The target is a cotton (Gossypium) protein annotated as a disease resistance R13L4/SHOC-2-like LRR domain-containing protein, and the sequence used here may be just one domain of it.

Target sequence: MNLRGTIPSQLGKLSFLLSLDLSSNNFYGHLPTELGQLHRLRIIQLSYNGLNGEIPTWLGNLHRVQRLEMKNNNFTGTIHQTLVNMSNLEILNLEFNQLSVQAPSSIVNISSLKAIDPIK

The binder is a nanobody of 117 residues, starting from this sequence: QVQLQESGGGLVEAGGSLRLSCLGSGLTSSILAYGWFRQAPGKEREFVASITKPLGIINYADSVKGRFTISRDNAKNTVYLQMSSLKPEDTAVYYCAGERDDEDDVWGQGTQVTVSS

Co-folded model of the target and the binder:
């Protein structure tokens, strides 16, 4: 599907969401902070969009997320240390963005993490 | 003001299929997502599947992936759960639910599905 626009903040109220897959669309703008309320999420796949801003610190509130894939977007800035709070994270892919620095060294201390794709 | 009514439950042999329907009536424009839940005797209610109105995002519980399909007919205000390859473990009362913006969820009364071995 070729969706475009910003990601609706109303999705943050939908506690039924276990997997958010909006990959390969034309979404732009920042991730809405309301998504930080989705405490049941296990999978976030937002790769291949035009999303921008920094990697949100509220991702650290999502303790059940196992897979976070946001490659091929326009994210900038650094990866904040709060991501270490994603204690169930197994796969992290932030390749092909405009991130300015390496992931914080503490992120490698996530005991559940099985793969980290290179940040480029 | 908003009501959900399930139908289509019944008795089916293992390996069989059923299609559940959830008919919405009243102010259904207030619903932002539909979900199917189930509760077996002595167990907690568990999530089965959902579909959102914004963007049509579909989720399934791992135990039903590949066997169940959720869909929505907007013109009929109806949400479906197509169940295939049914197992005795799928025996439960199935509930339809609707999530609303800043209001309590709406629940149907449930429909019994019994899968015999």
């Amino acid at each position: 599907m070729n969706l475009r626009g910003t990601i609706p903040s109303q999705l943050g109220k939908l506690s039924f969401l276990l997997s958010l897959d909006l990959s390969s669309n034309n979404f732009y703008g920042h991730l809405p902070t309301e998504l930080g309320q989705l405490h049941r999420l296990r999978i976030i796949q937002l790769s291949y969009n035009g999303l921008n801003g920094e990697i949100p610190t509220w991702l650290g509130n999502l303790h059940r997320v196992q897979r976070l894939e946001m490659k091929n977007n326009n994210f900038t800035g650094t990866i904040h240390q709060t991501l270490v709070n994603m204690s169930n994270l197994e796969i992290l892919n932030l390749e092909f963005n405009q991130l300015s620095v390496q992931a914080p060294s503490s992120i490698v201390n996530i005991s559940s993490l099985k793969a980290i794709d290179p940040i480029k | 003001q908003v009501q959900l009514q399930e139908s289509g439950g019944g008795l089916v042999e293992a390996g069989g299929s059923l299609r559940l329907s959830c008919l919405g009536s009243g102010l259904t424009s207030s619903i932002l997502a539909y979900g199917w839940f189930r509760q077996a005797p002595g167990k907690e209610r568990e999530f089965v599947a959902s579909i959102t109105k914004p963007l049509g995002i579909i989720n399934y519980a791992d135990s039903v992936k590949g066997r169940f399909t959720i869909s929505r007919d907007n013109a009929k205000n109806t949400v479906y759960l197509q169940m295939s390859s049914l197992k005795p473990e799928d025996t439960a009362v199935y509930y339809c639910a609707g999530e609303r913006d800043d209001e309590d969820d709406v629940w149907g009364q449930g429909t019994q599905v019994t899968v015999s071995s």

The site lies near the target's N-terminus. It includes helical residues Q10, L11 and K13, a loop from L14 to L18, and strand residues S19 and L20, with P8, L22 and F27 nearby. Much of this surface is nonpolar.

Nothing here rests on binding experiments; every structure and every effect is a prediction. Both chains are numbered sequentially, so binder positions follow no antibody numbering scheme. Each candidate is made from, and compared with, the best design so far, called the working design.

The first candidate carries A33G, in CDR1, and its predicted binding is stronger. The binder's alanine rests against target L14, which the glycine only grazes. Its neighbours gain, however: binder L32 reaches target K13, and binder P54 meets target L11 and L14, although the salt bridge from binder D102 to K13 is lost. Removing a methyl group may let the loops settle closer to the target. A33G enters the working design.

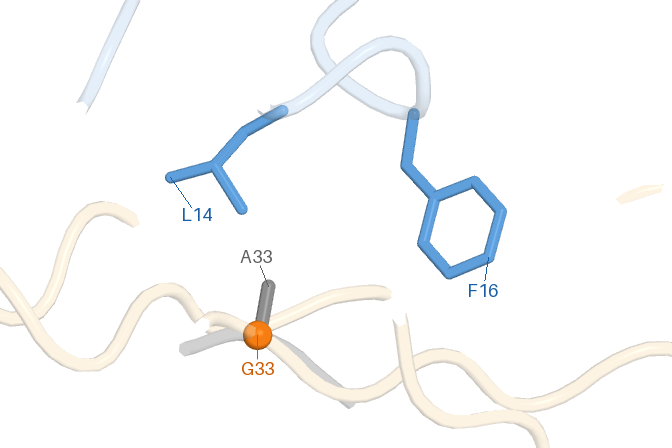
A33G beside target L14 and F16, with the old side chain in gray, the new one in orange and target residues in blue. The close-ups each come from a single predicted structure, whose polar contacts are dashed; the text counts only contacts that most of the models share.

With T52M and N59Y in CDR2 and E99F in CDR3, computed binding goes down sharply, and the binder cannot be placed reliably. In the working design, T52 lies against target L14 and L17, N59 hydrogen bonds to the backbone of L18 and S19, and E99 hydrogen bonds to S15 and the F16 backbone. All three replacements are bulkier, and phenylalanine has no polar group to continue glutamate's bonds. Any of them could be responsible, and none is kept.

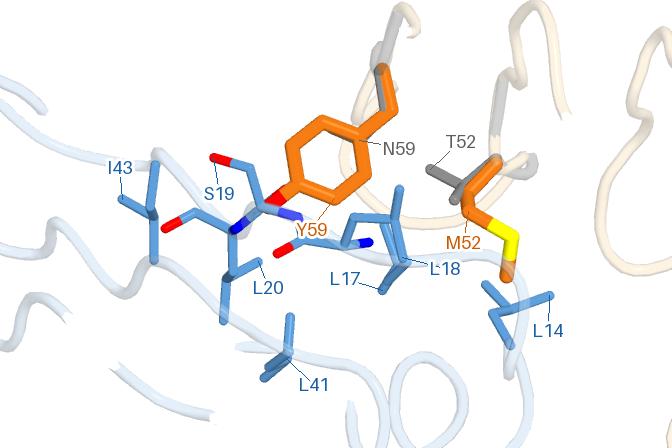
N59Y and T52M laid onto the earlier design's pose, with target residues including L14, L17, L18 and S19.

Pairing L55W in CDR2 with D105L in CDR3 makes predicted binding much weaker, with no dependable pose. Binder L55 sits in a nonpolar patch formed by target P8, L22 and F27, while D105 only brushes F16. Tryptophan may be too large for the patch, or the loss of the aspartate may matter. The pair cannot distinguish these explanations and is dropped.

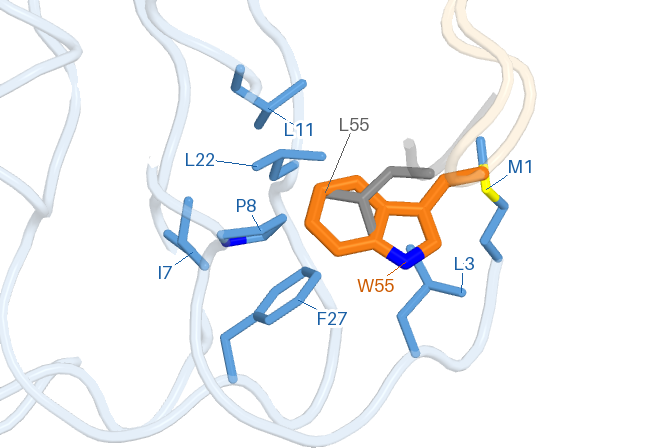
L55W with target residues including P8, L11, L22 and F27.

I57V, alone in CDR2, is predicted to impair binding severely. The binder's isoleucine touches target L11, L17 and L22, whereas the valine variant finds no convincing placement. Valine is also nonpolar and branched but is one carbon shorter, so reach into this leucine cluster may be what counts. I57 stays.

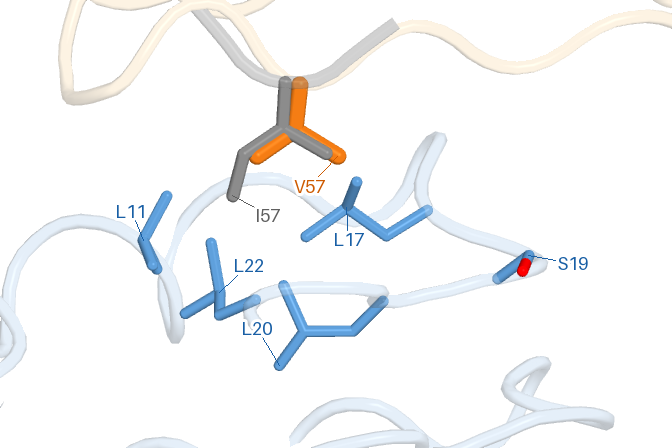
I57V with target L11, L17, S19, L20 and L22.

The next candidate combines L55Y in CDR2 with R100P and D101E in CDR3, and the modelled interface improves. Tyrosine keeps the leucine's contacts with target P8, L22 and F27 and adds L3 and L11, as a broad ring can on a nonpolar surface. Position 100 has no lasting contact before or after, and E101 merely skims Q10 and K13, giving up the aspartate's salt bridge to K13. Binder P54 also loses L14, and I57 loses L11 and L22. The tyrosine's wider coverage is a plausible source of the gain, but it is not tested alone. All three mutations are carried forward.

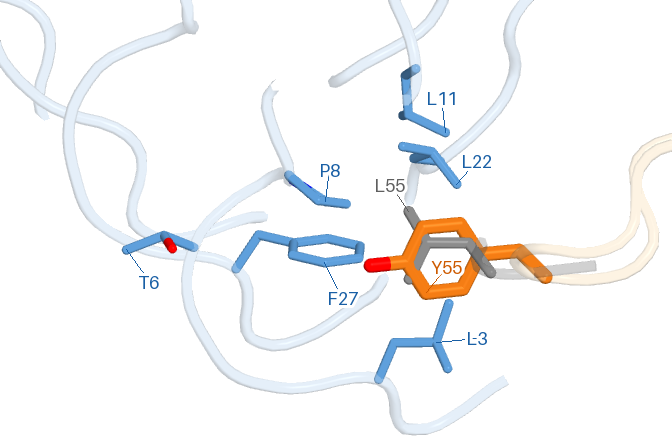
L55Y with target L3, T6, P8, L11, L22 and F27.

Back in CDR1, G33Q sends computed binding far down. The binder's glycine makes only glancing contact with target L14, and with glutamine the complex has no reliable arrangement. Since glycine also does better than alanine here, the likely reading is that there is little room for a side chain. G33 remains.

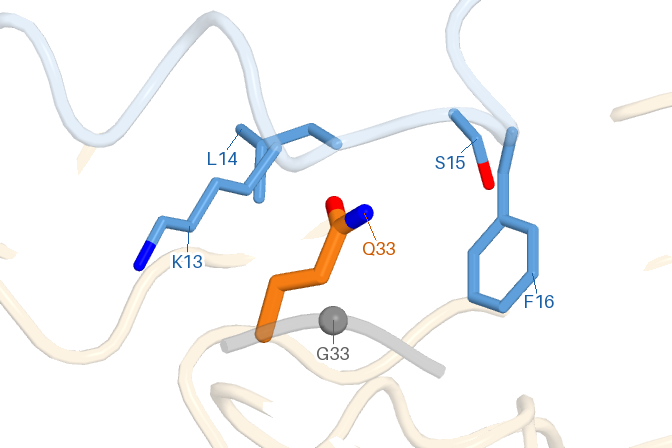
G33Q with target K13, L14, S15 and F16.

For D105H in CDR3, predicted binding is weaker. The aspartate lightly touches target S15 and F16, while histidine keeps no consistent contact, and a gained contact between binder L32 and target L14 does not compensate. A small acidic group may suit this edge better, though such faint contacts explain little. The mutation is set aside.

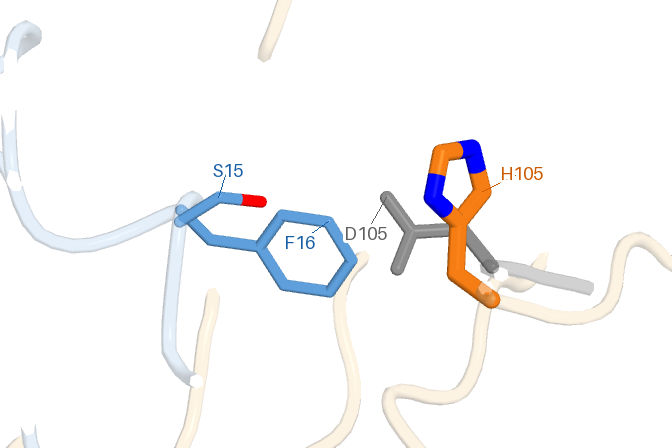
D105H with target S15 and F16.

When T52Y is made in CDR2, the modelled interface deteriorates greatly, and no trustworthy pose emerges. The binder's threonine fits against target L14 and L17, where an aromatic ring probably lacks space. Crowding would also fit the earlier candidate containing T52M, although that one has other mutations. T52 is retained.

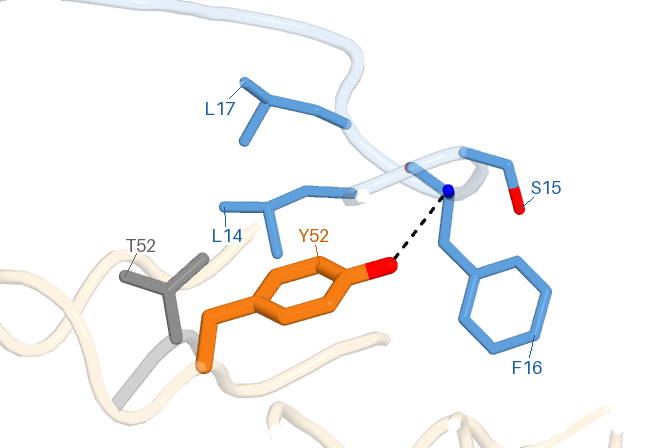
T52Y with target L14, S15, F16 and L17.

Together, P54I in CDR2 and E99Q in CDR3 are predicted to improve binding. Isoleucine contacts target L11, just as proline does. Glutamine preserves the glutamate's contacts with L14 and F16 and its hydrogen bond to S15, but trades bonds to the S15 and F16 backbone for one to the K13 backbone. An amide can donate hydrogen bonds as well as accept them, and it avoids placing a charge beside nonpolar residues. That may help, but the gain belongs to the pair, and both join the working design.

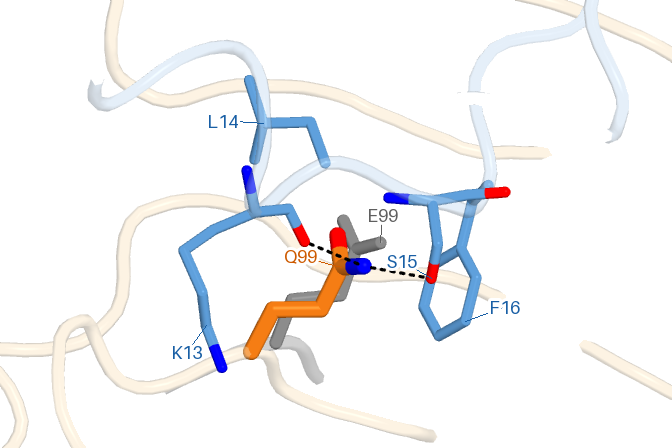
E99Q with target K13, L14, S15 and F16.

D104P, in CDR3, leaves computed binding essentially unchanged. The aspartate has no persistent contact with the target, and the proline only grazes K13. This position seems to contribute little, and the mutation is not adopted.

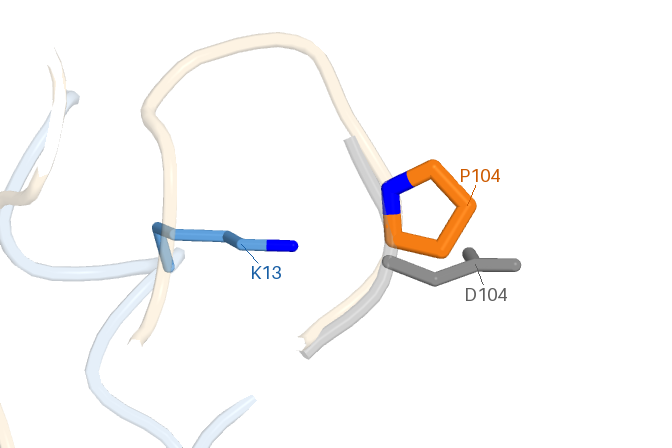
D104P with target K13.

Combining T28V in CDR1 with D104P gives about the same predicted binding as the working design. Neither threonine nor valine at binder position 28 engages the target, and P104 again just brushes K13. Extra nonpolar character apparently offers nothing without a surface to meet, and neither mutation is kept.

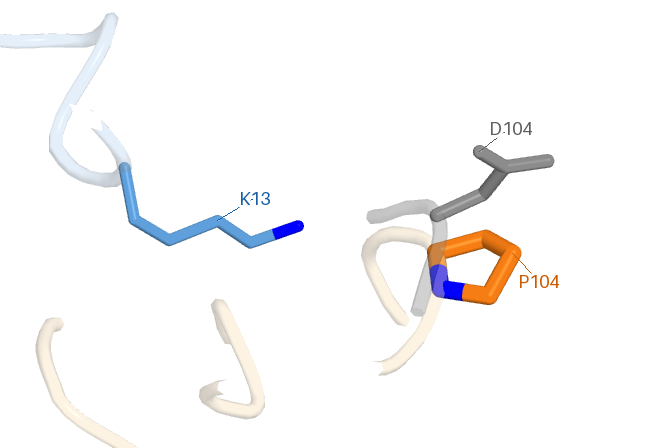
D104P with target K13, in the candidate that also carries T28V.

A candidate with Y34A in CDR1 and Y55R and I57V in CDR2 has far weaker predicted binding, and its placement is uncertain. Binder Y34 only skims target F16, but Y55 covers M1, L3, P8, L11, L22 and F27, and I57 touches L17. Arginine would bring a charge to that nonpolar patch, and I57V is already unfavorable alone in an earlier design. With the blame impossible to divide, all three are discarded.

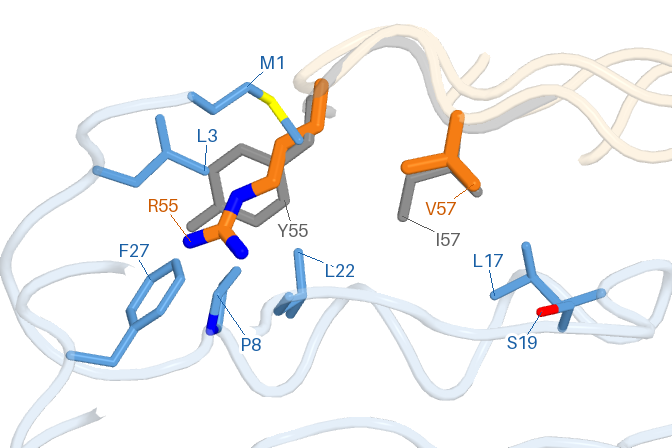
Y55R and I57V laid onto the earlier design's pose, with target residues including P8, L17, L22 and F27.

Under S50R in CDR2 and P100G in CDR3, computed binding drops steeply, leaving no credible pose. The small binder S50 lies against target F16, and P100 makes slight contact with K13. A long, charged arginine could crowd the phenylalanine, while glycine could loosen CDR3. Either might account for the loss, and the working design stands.

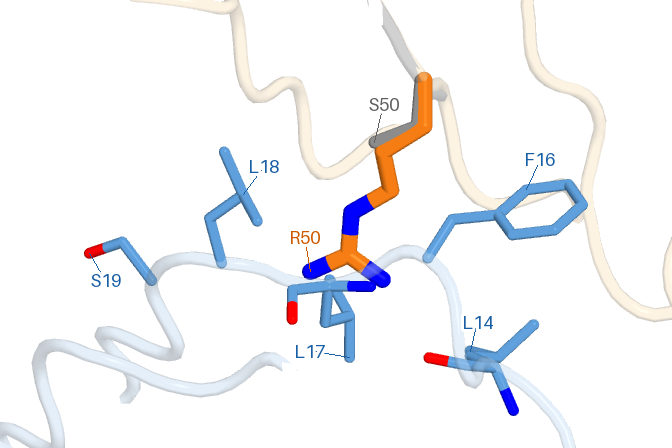
S50R laid onto the earlier design's pose, with target L14, F16, L17, L18 and S19.

Y34K in CDR1 with E103Y in CDR3 is predicted to impair binding heavily. Lysine grazes target F16 much as tyrosine does, but the backbone hydrogen bond between binder E103 and target K13 disappears, and Y103 finds no regular partner. Binder T52 also loses L17, and Y55 loses L11. These more distant losses suggest a shift in the binder's seating, which either mutation might cause. Neither is carried forward.

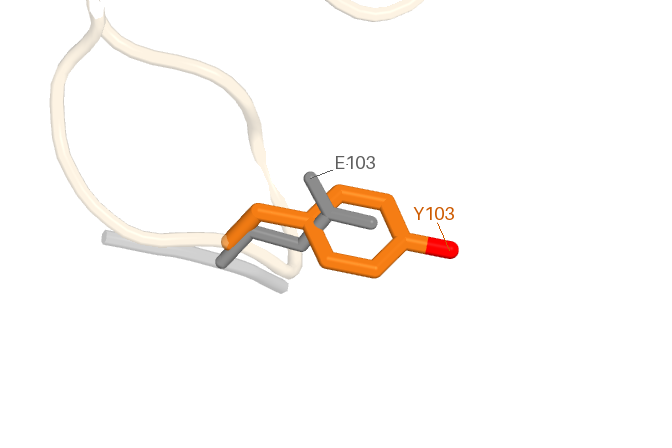
E103Y, with no target residue close enough to be drawn.

With K53T in CDR2 and D104P, the modelled interface is about as good as before. Binder position 53 holds no stable contact with either side chain, and P104 lightly touches target K13. Binder T52 loses L17 and I54 loses L11 at no evident cost, so individual contacts are an imperfect guide. The working design is unchanged.

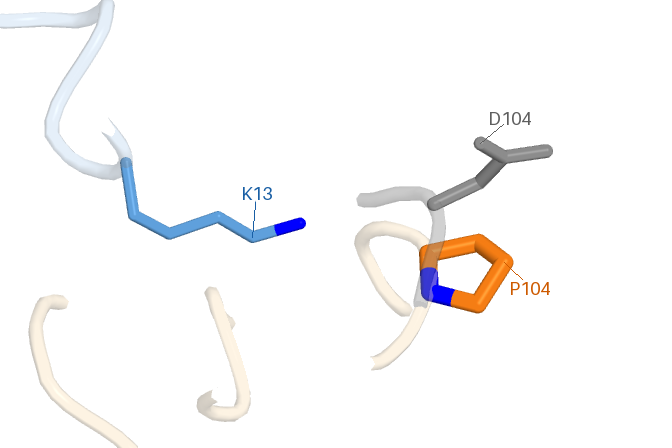
D104P with target K13, in the candidate that also carries K53T.

Q99A, in CDR3, makes predicted binding much weaker. Alanine still touches target F16 but gives up glutamine's contact with L14 and its hydrogen bonds to S15 and the K13 backbone. Binder T52 and I57 both lose L17, and Y55 loses L11. New contacts, from I54 to target P8 and a hydrogen bond from D105 to S15, do not make up the difference. Glutamine's length and polar tip appear to anchor this region, so Q99 stays.

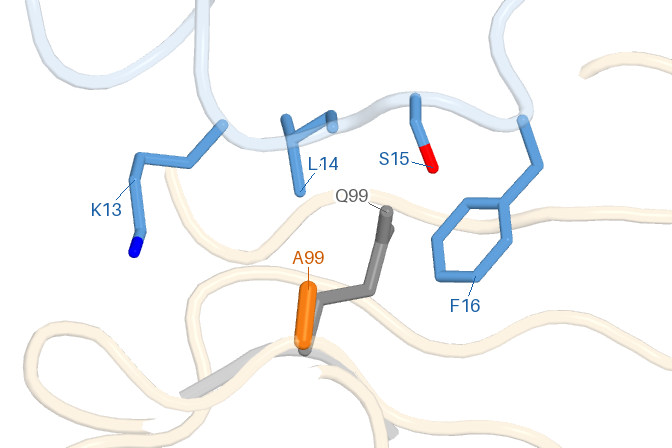
Q99A with target K13, L14, S15 and F16.

The best design overall carries A33G, P54I, L55Y, E99Q, R100P and D101E. Its predicted binding is far stronger than that of the starting design, though confidence in the modelled interface is only moderate.

Final sequence: QVQLQESGGGLVEAGGSLRLSCLGSGLTSSILGYGWFRQAPGKEREFVASITKIYGIINYADSVKGRFTISRDNAKNTVYLQMSSLKPEDTAVYYCAGQPEDEDDVWGQGTQVTVSS

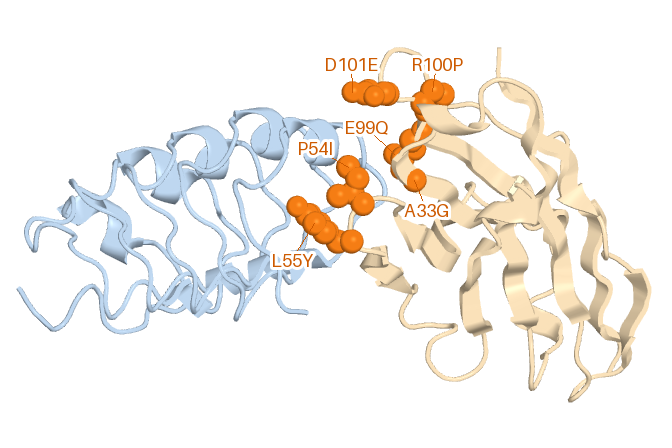
The whole final complex, with the target in pale blue, the binder in pale orange and side chains that differ from the start as orange spheres.

For this target, the predictions favor nonpolar coverage from CDR2, supported by hydrogen bonds along the target's loop. Binder Y55 spreads over the patch around target P8, L11, L22 and F27, with I54 against L11 and I57 against L17. Position 57 prefers isoleucine to the shorter valine. Position 99 suits a long polar side chain, with glutamine bonding to S15 and the K13 backbone. Binder N59 bonds to the backbone of L18 and S19, and E103 makes a backbone hydrogen bond with K13. Framework F37 and F47 cover target F16 and L18, although their importance is untested.

Where the fit seems close, the predictions favor small residues: glycine at 33, threonine at 52 and, less certainly, serine at 50. They argue against bulk at 33 and 52, trimming at 57 and 99, and histidine at 105. Tryptophan or arginine at 55 and replacements at 34 or 103 also warrant caution, though these appear only in combinations. The substitutions tried at 28, 53 and 104 make little difference, and the starting salt bridges to target K13 can be given up while predicted binding improves.